# Shaping a minibinder for N-acylneuraminate cytidylyltransferase

Our target was N-acylneuraminate cytidylyltransferase from Bacillaceae.

Here is the target sequence: MNISIIPARGGSKGLKRKNIINLKDKPLIAYTIEAALQSKIIDKVIVSTDDEEIANVAKKHGAEVPFIRPKELATDTASSIDVVKHAISFLEVEMGLEVDCIVLLQPTSPLRTSSDIDTAVESFFANKATSLQSVSPATVHPYWIKTVINGELIDLVKDTPKYTRRQDLPEAYQLNGAIYICKRELIFKENSLVGSNNIPYIMPADRSVDIDNKTDLKLAEFLINERLGY

And here is the starting minibinder: GPTPLEREVHRLILEAYDELKRPDAVEAKVRNEKAGISIIASIEGDGTYLVFIFIRQKGKVISHFARLTEEEILALQ

The structures and binding effects I'll describe were all computed, so take them as plausible predictions rather than measurements.

## Glutamate 44 to tyrosine

In the glutamate 44 to tyrosine variant, the predicted interaction with the target was strengthened. On the binder's second strand, Glu44 had been in a mixed position, forming a salt bridge with the target's Lys85 while lying close to the target's Asp82, another negative charge. Tyrosine gave up the salt bridge, hydrogen-bonded to Asp82 and rested against the target's Asn191. Turning a repulsion into a hydrogen bond, with some added packing, presumably outweighed the loss. This variant became the running best.

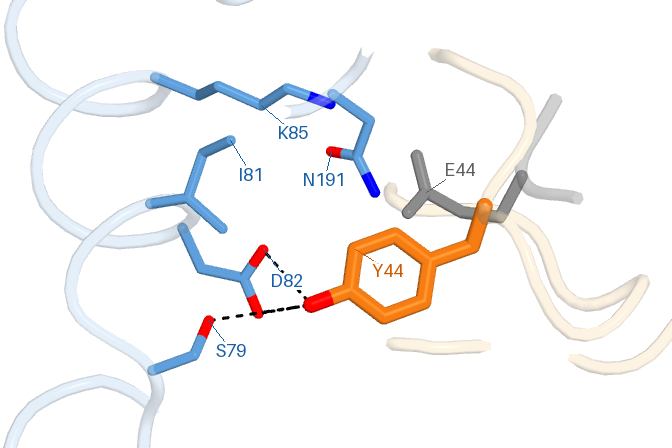
Binder glutamate 44 to tyrosine near the target's Asp82, Lys85 and Asn191, with the old side chain in gray, the new one in orange and target residues in blue. In every panel, a dashed line is a polar contact in that particular model; only those that persist from model to model count as bonds in the text.

## Phenylalanine 54 to valine

Per the model, changing phenylalanine 54 to valine probably impaired recognition of the target severely. From the binder's third strand, Phe54 had stretched along a target helix, touching His86, Ser89, Phe90, Val93 and Glu94. Valine reached only Phe90 and Glu94, and the binder's Val61 lost its own contact with Glu94. Valine is hydrophobic and well suited to a strand, so the likely problem was that it was too small to cover this surface. We kept the phenylalanine.

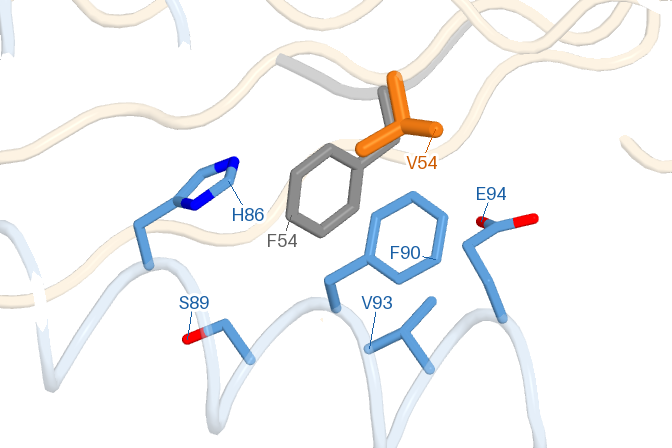
Binder phenylalanine 54 to valine, with the target's His86, Ser89, Phe90, Val93 and Glu94.

## Phenylalanine 54 to asparagine

Now consider phenylalanine 54 to asparagine. Relative to the running best, the predicted affinity was sharply lowered. The model could not place this binder on the target with confidence, so I have no new contacts to describe. Asparagine is both smaller and more polar than the ring that had lain against the target's Phe90 and Val93. Together with the valine result, that suggested a need for a broad nonpolar side chain, and Phe54 stayed.

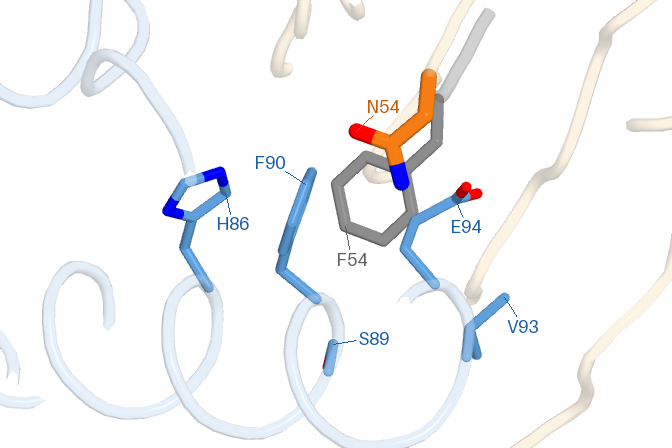
Binder phenylalanine 54 to asparagine, with the target helix residues His86, Ser89, Phe90, Val93 and Glu94.

## Valine 61 to methionine

With valine 61 mutated to methionine, the modelled interaction was weakened. On the binder's fourth strand, both side chains touched the target's Phe90 and Glu94, so the contacts don't explain the difference. Perhaps the longer, more flexible methionine cost more to hold in place while finding no new partner. Val61 was retained.

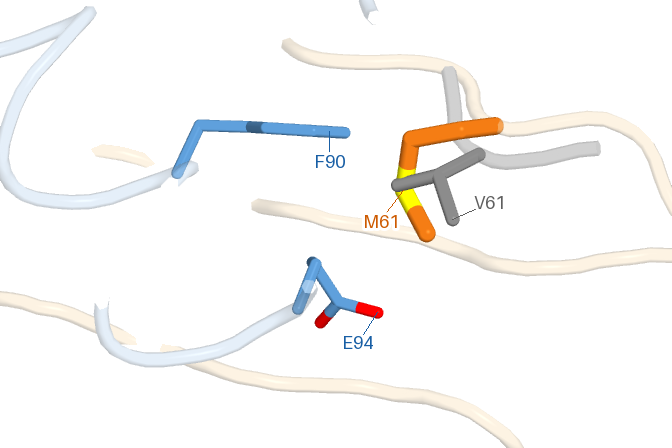
Binder valine 61 to methionine beside the target's Phe90 and Glu94.

## Glutamate 27 to arginine

According to the model, glutamate 27 to arginine probably did great harm to recognition. Glu27, on the binder's first strand, had formed a salt bridge with the target's Arg184. The new arginine found several partners on the target: a hydrogen bond to Ser89, a salt bridge with Glu92 and contact with Phe188. But it also put a positive charge beside Arg184. Elsewhere, the binder's Ser63 gained a hydrogen bond to the backbone of target Ile68, while the binder's Val26 left target Lys189.

My reading is that replacing attraction to Arg184 with repulsion cost more than the new contacts returned. The mutation was dropped.

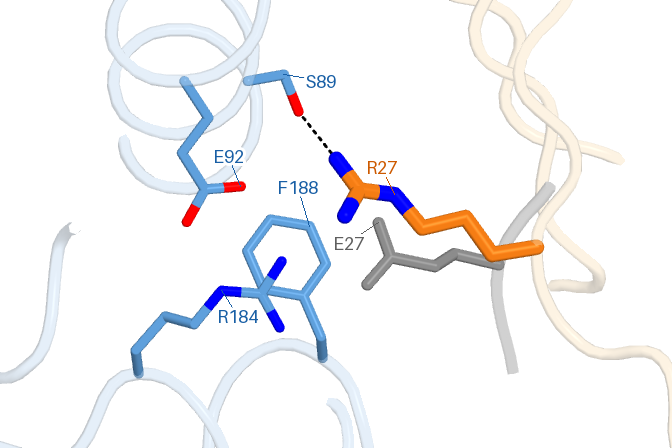
Binder glutamate 27 to arginine among the target's Ser89, Glu92, Arg184 and Phe188.

## Phenylalanine 52 to tyrosine

Take phenylalanine 52 to tyrosine. The computed affinity fell far below that of the running best. This third-strand ring had lain against the target's Lys85 and His86. Tyrosine kept those contacts and added a hydrogen bond to the backbone of target Asp82, although the binder's Lys29 lost touch with target Val93.

Those changes hardly account for so large a drop. One possibility is that the hydroxyl crowded a snug site, or paid more for shedding water than its hydrogen bond recovered. We stayed with Phe52.

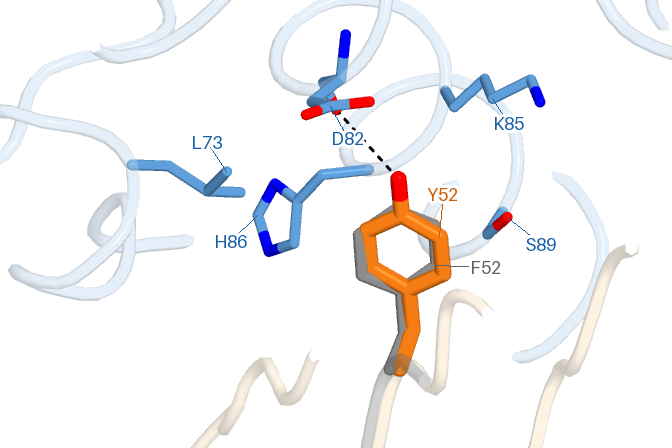
Binder phenylalanine 52 to tyrosine, with the target's Leu73, Asp82, Lys85, His86 and Ser89.

## Glutamate 27 to asparagine and serine 38 to alanine

In the variant combining glutamate 27 to asparagine with serine 38 to alanine, the predicted interaction was greatly weakened. No reliable bound arrangement emerged. Glu27 had paired with the target's Arg184, and Ser38, on the binder's second strand, had hydrogen-bonded to the target's Glu94. Asparagine lacks the charge and alanine lacks the hydroxyl, so either loss, or both, could have been responsible. Neither mutation was carried forward.

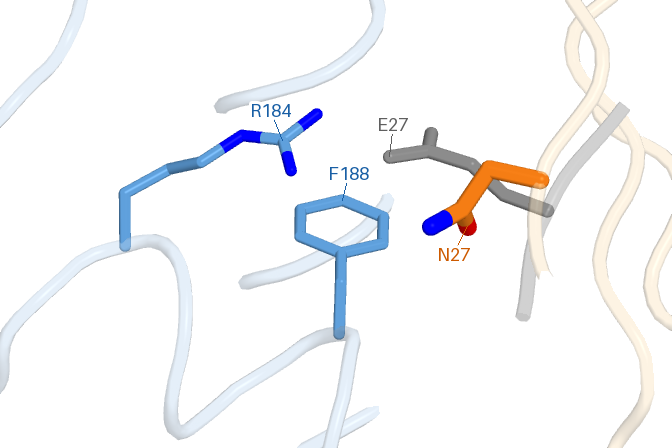
Binder glutamate 27 to asparagine near the target's Arg184 and Phe188.

## Valine 26 to isoleucine and isoleucine 40 to alanine

The model indicated that valine 26 to isoleucine, together with isoleucine 40 to alanine, probably enhanced recognition by a large margin. In a binder loop, Ile26 leaned on the target's Lys189, just as valine had. On the second strand, Ile40 had pressed against the target's Ser89 and Val93, whereas alanine only grazed them. The binder's Phe54 also lost contact with target His86.

Notice that the contacts offer no obvious reason for the gain. Less bulk at position 40 may have let the sheet settle against the helix, or the larger residue at 26 may have fitted better, but we can't separate them. Both mutations entered the running best.

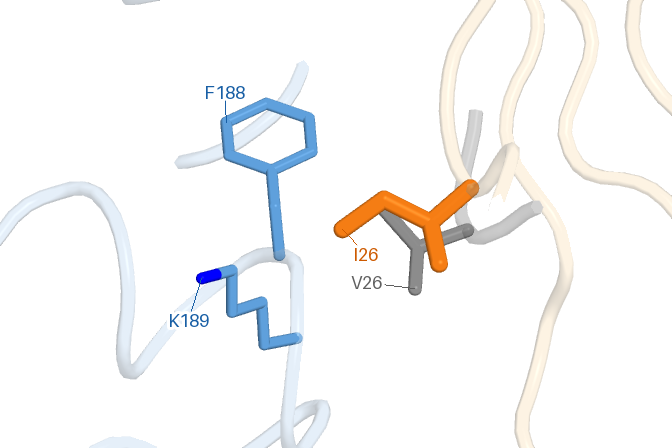
Binder valine 26 to isoleucine beside the target's Phe188 and Lys189.

## Glutamate 27 to leucine

Consider next glutamate 27 to leucine. Against the new running best, the expected affinity was lowered. By now Glu27 was touching the target's Phe188 and bridging to Arg184, though it lay near the like charge of Glu92. Leucine kept only the Phe188 contact. The binder's Ser38 and Ala40 gained contacts with target Val93 and Ser89, respectively, but these apparently did not make up for losing a polar partner for Arg184. Glu27 remained.

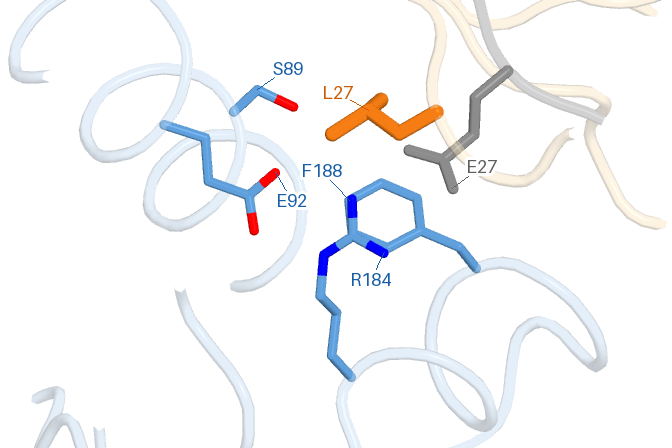
Binder glutamate 27 to leucine, with the target's Ser89, Glu92, Arg184 and Phe188.

## Glutamate 27 to threonine and serine 63 to glutamine

In the variant carrying glutamate 27 to threonine and serine 63 to glutamine, the predicted interaction was essentially preserved. Threonine replaced the salt bridge to target Arg184 with a hydrogen bond, and nestled against both Arg184 and Phe188. On the fourth strand, Gln63 kept serine's hydrogen bond to target His86 and its contact with Pro70, while also reaching Phe90 and the backbone of Ile68. The binder's Ile26, Ser38 and Ala40 picked up contacts, and its Phe65 slipped off target Pro70.

A neutral hydrogen bond to Arg184 may therefore suffice, although Gln63 could have masked a loss. The running best was unchanged.

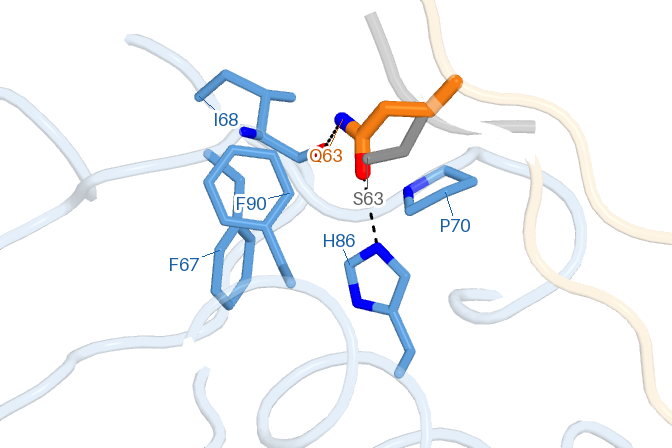
Binder serine 63 to glutamine, with the target's Phe67, Ile68, Pro70, His86 and Phe90.

## Arginine 31 to valine

Per the model, arginine 31 to valine probably left recognition intact. On the binder's first strand, Arg31 had only brushed the target's Val93 and Glu94, and valine just skimmed Val93. There seemed to be little to lose or gain at this fringe position, and we kept the arginine.

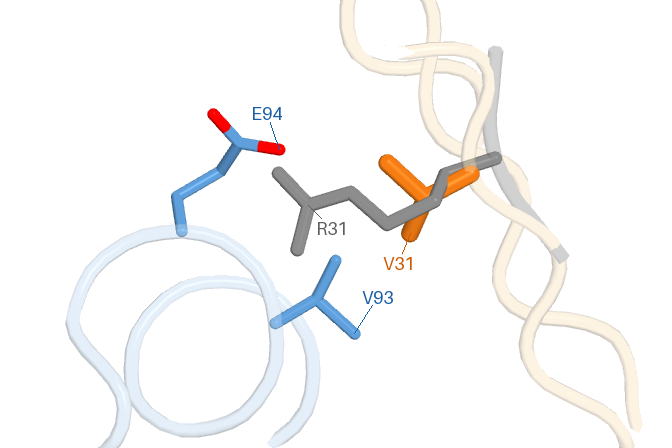
Binder arginine 31 to valine near the target's Val93 and Glu94.

## Leucine 50 to aspartate

Now take leucine 50 to aspartate. Relative to the running best, the predicted affinity was raised. From the third strand, Leu50 had simply rested against the target's Lys85. Aspartate formed a salt bridge with it, despite sitting near the target's Asp82. The binder's Ser42 also gained a hydrogen bond to Lys85, and its Ile43 backbone gained one to target Asn191, while its Phe65 lost contact with target Pro70.

You'll recall that removing Glu44 had cost us a salt bridge to this lysine. Supplying one from position 50, with hydrogen bonds around it, plausibly outweighed the nearby repulsion. This variant became the running best.

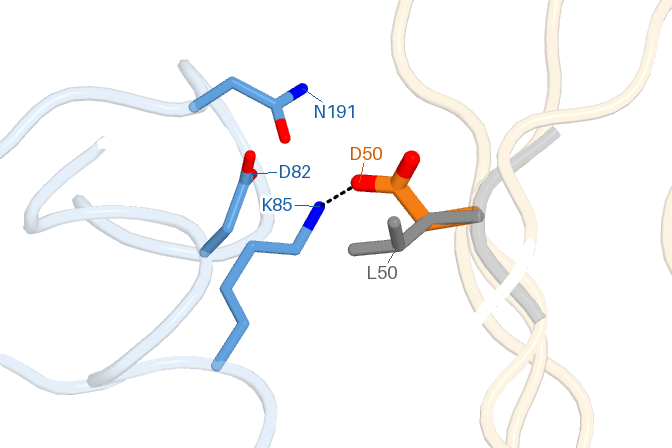
Binder leucine 50 to aspartate, with the target's Asp82, Lys85 and Asn191.

## Arginine 31 to phenylalanine

With arginine 31 mutated to phenylalanine, the computed interaction held about level. In this running best, Arg31 hydrogen-bonded to the backbone of target Val93, whereas the ring made only glancing contact with that residue. As with valine, the position looked tolerant, perhaps because an exposed hydrogen bond competes with water and adds little. Arg31 stayed.

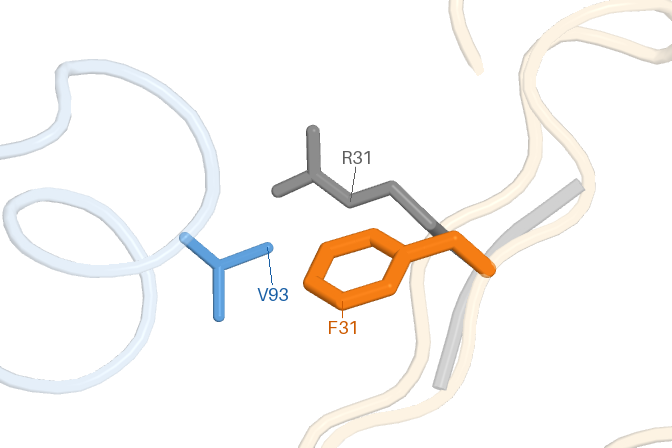
Binder arginine 31 to phenylalanine next to the target's Val93.

## Histidine 64 to isoleucine and phenylalanine 65 to isoleucine

By the model's account, histidine 64 to isoleucine with phenylalanine 65 to isoleucine probably impaired recognition. Both sit on the binder's fourth strand. His64 had lightly touched the target's Pro70 and Glu72, and its replacement made no lasting contact. Phe65 had covered target Glu72 and Leu73, while Ile65 lay against Pro70, Leu73 and His86. The hydrogen bond from binder Ser42 to target Lys85 also disappeared.

A flat ring may suit this target loop better, but the blame can't be assigned to one mutation. Both were dropped.

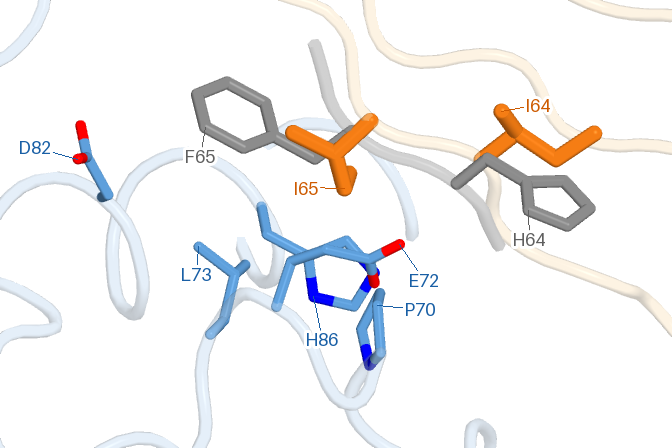
Binder histidine 64 to isoleucine and phenylalanine 65 to isoleucine, with the target's Pro70, Glu72, Leu73, Asp82 and His86.

## Aspartate 50 to tyrosine

Consider aspartate 50 to tyrosine. The modelled affinity dropped below that of the running best. Tyrosine lay against target Asp82, removing the repulsion but also the salt bridge to Lys85. The binder's Tyr44 gained hydrogen bonds to target Lys85 and the Phe188 backbone, yet binder Ser42 lost its bond to Lys85, and the backbones of binder Ile43 and Tyr44 lost theirs to target Asn191. The network around aspartate seemed to be worth more, so Asp50 was kept.

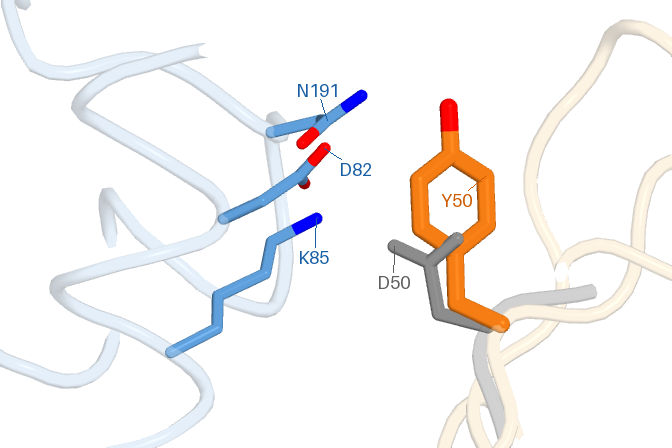
Binder aspartate 50 to tyrosine near the target's Asp82, Lys85 and Asn191.

## Isoleucine 26 to leucine and phenylalanine 65 to tryptophan

In the variant pairing isoleucine 26 to leucine with phenylalanine 65 to tryptophan, the predicted interaction was about the same. Leu26 maintained the contact with target Lys189. Trp65 still covered target Glu72 and Leu73 and extended to Asp82, and the binder's Ser42 came against target Phe188. Each mutation conserved the character of its side chain, which may be why the pair was tolerated. We carried neither forward.

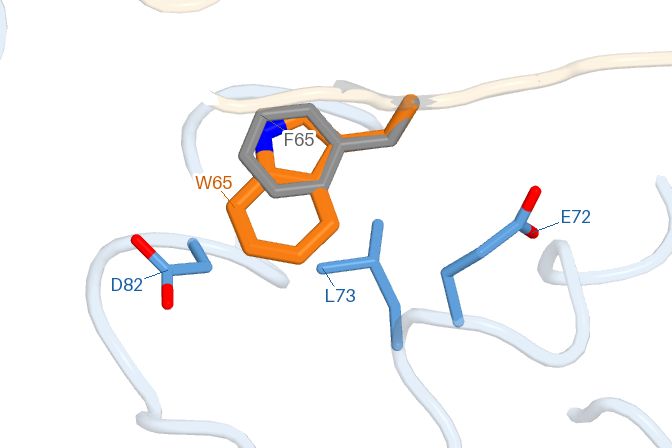
Binder phenylalanine 65 to tryptophan, with the target's Glu72, Leu73 and Asp82.

## Aspartate 50 to proline

Per the model, aspartate 50 to proline probably weakened recognition. Proline made no sustained contact with the target, so the salt bridge to Lys85 was gone. Binder Ser42 lost its hydrogen bond to that lysine, and binder Ser38 switched its own from target Glu94 to Ser89, amid other shifts in packing. Proline can distort a strand, but leucine and tyrosine had also trailed aspartate, so the missing negative charge was the simplest explanation. Asp50 remained.

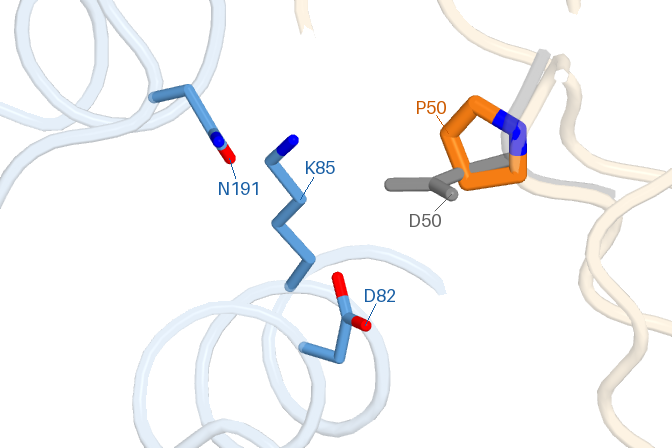
Binder aspartate 50 to proline, with the target's Asp82, Lys85 and Asn191.

## What this target wants from a binder

The best design overall carried valine 26 to isoleucine, isoleucine 40 to alanine, glutamate 44 to tyrosine and leucine 50 to aspartate. It was predicted to bind far better than the starting design, with a confidently modelled interface.

Here is its sequence: GPTPLEREVHRLILEAYDELKRPDAIEAKVRNEKAGISIAASIYGDGTYDVFIFIRQKGKVISHFARLTEEEILALQ

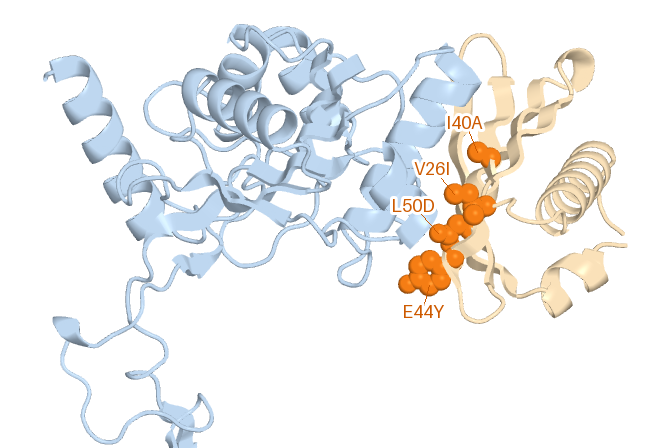
The whole final complex, with the target in pale blue, the binder in pale orange and the side chains that differ from the start as orange spheres.

So what did the predictions favor? At the center, they favored phenylalanines at binder positions 52 and 54, covering the target helix from Lys85 to Glu94, with a compact valine at 61. Alanine at 40 and isoleucine at 26 were favored as a pair. An aromatic ring at 65 seemed to suit the target's Glu72 and Leu73.

Around that center, they favored aspartate at binder position 50 for the target's Lys85, tyrosine at 44 beside the target's Asn191, and glutamate, or possibly threonine, at 27 for the target's Arg184. The binder's Lys29, Arg56 and Arg67 formed salt bridges with the target's Glu92, Glu94 and Asp82, respectively, though they were never varied. Binder position 31 was forgiving.

The predictions argued against shrinking binder position 54, adding a hydroxyl at 52, lengthening 61, placing a positive or purely hydrophobic side chain at 27, and giving up the charge at 50. Extra contacts alone did not earn a better prediction: the model seemed to prefer a close nonpolar fit over the target helix, with suitable partners for the charges around it.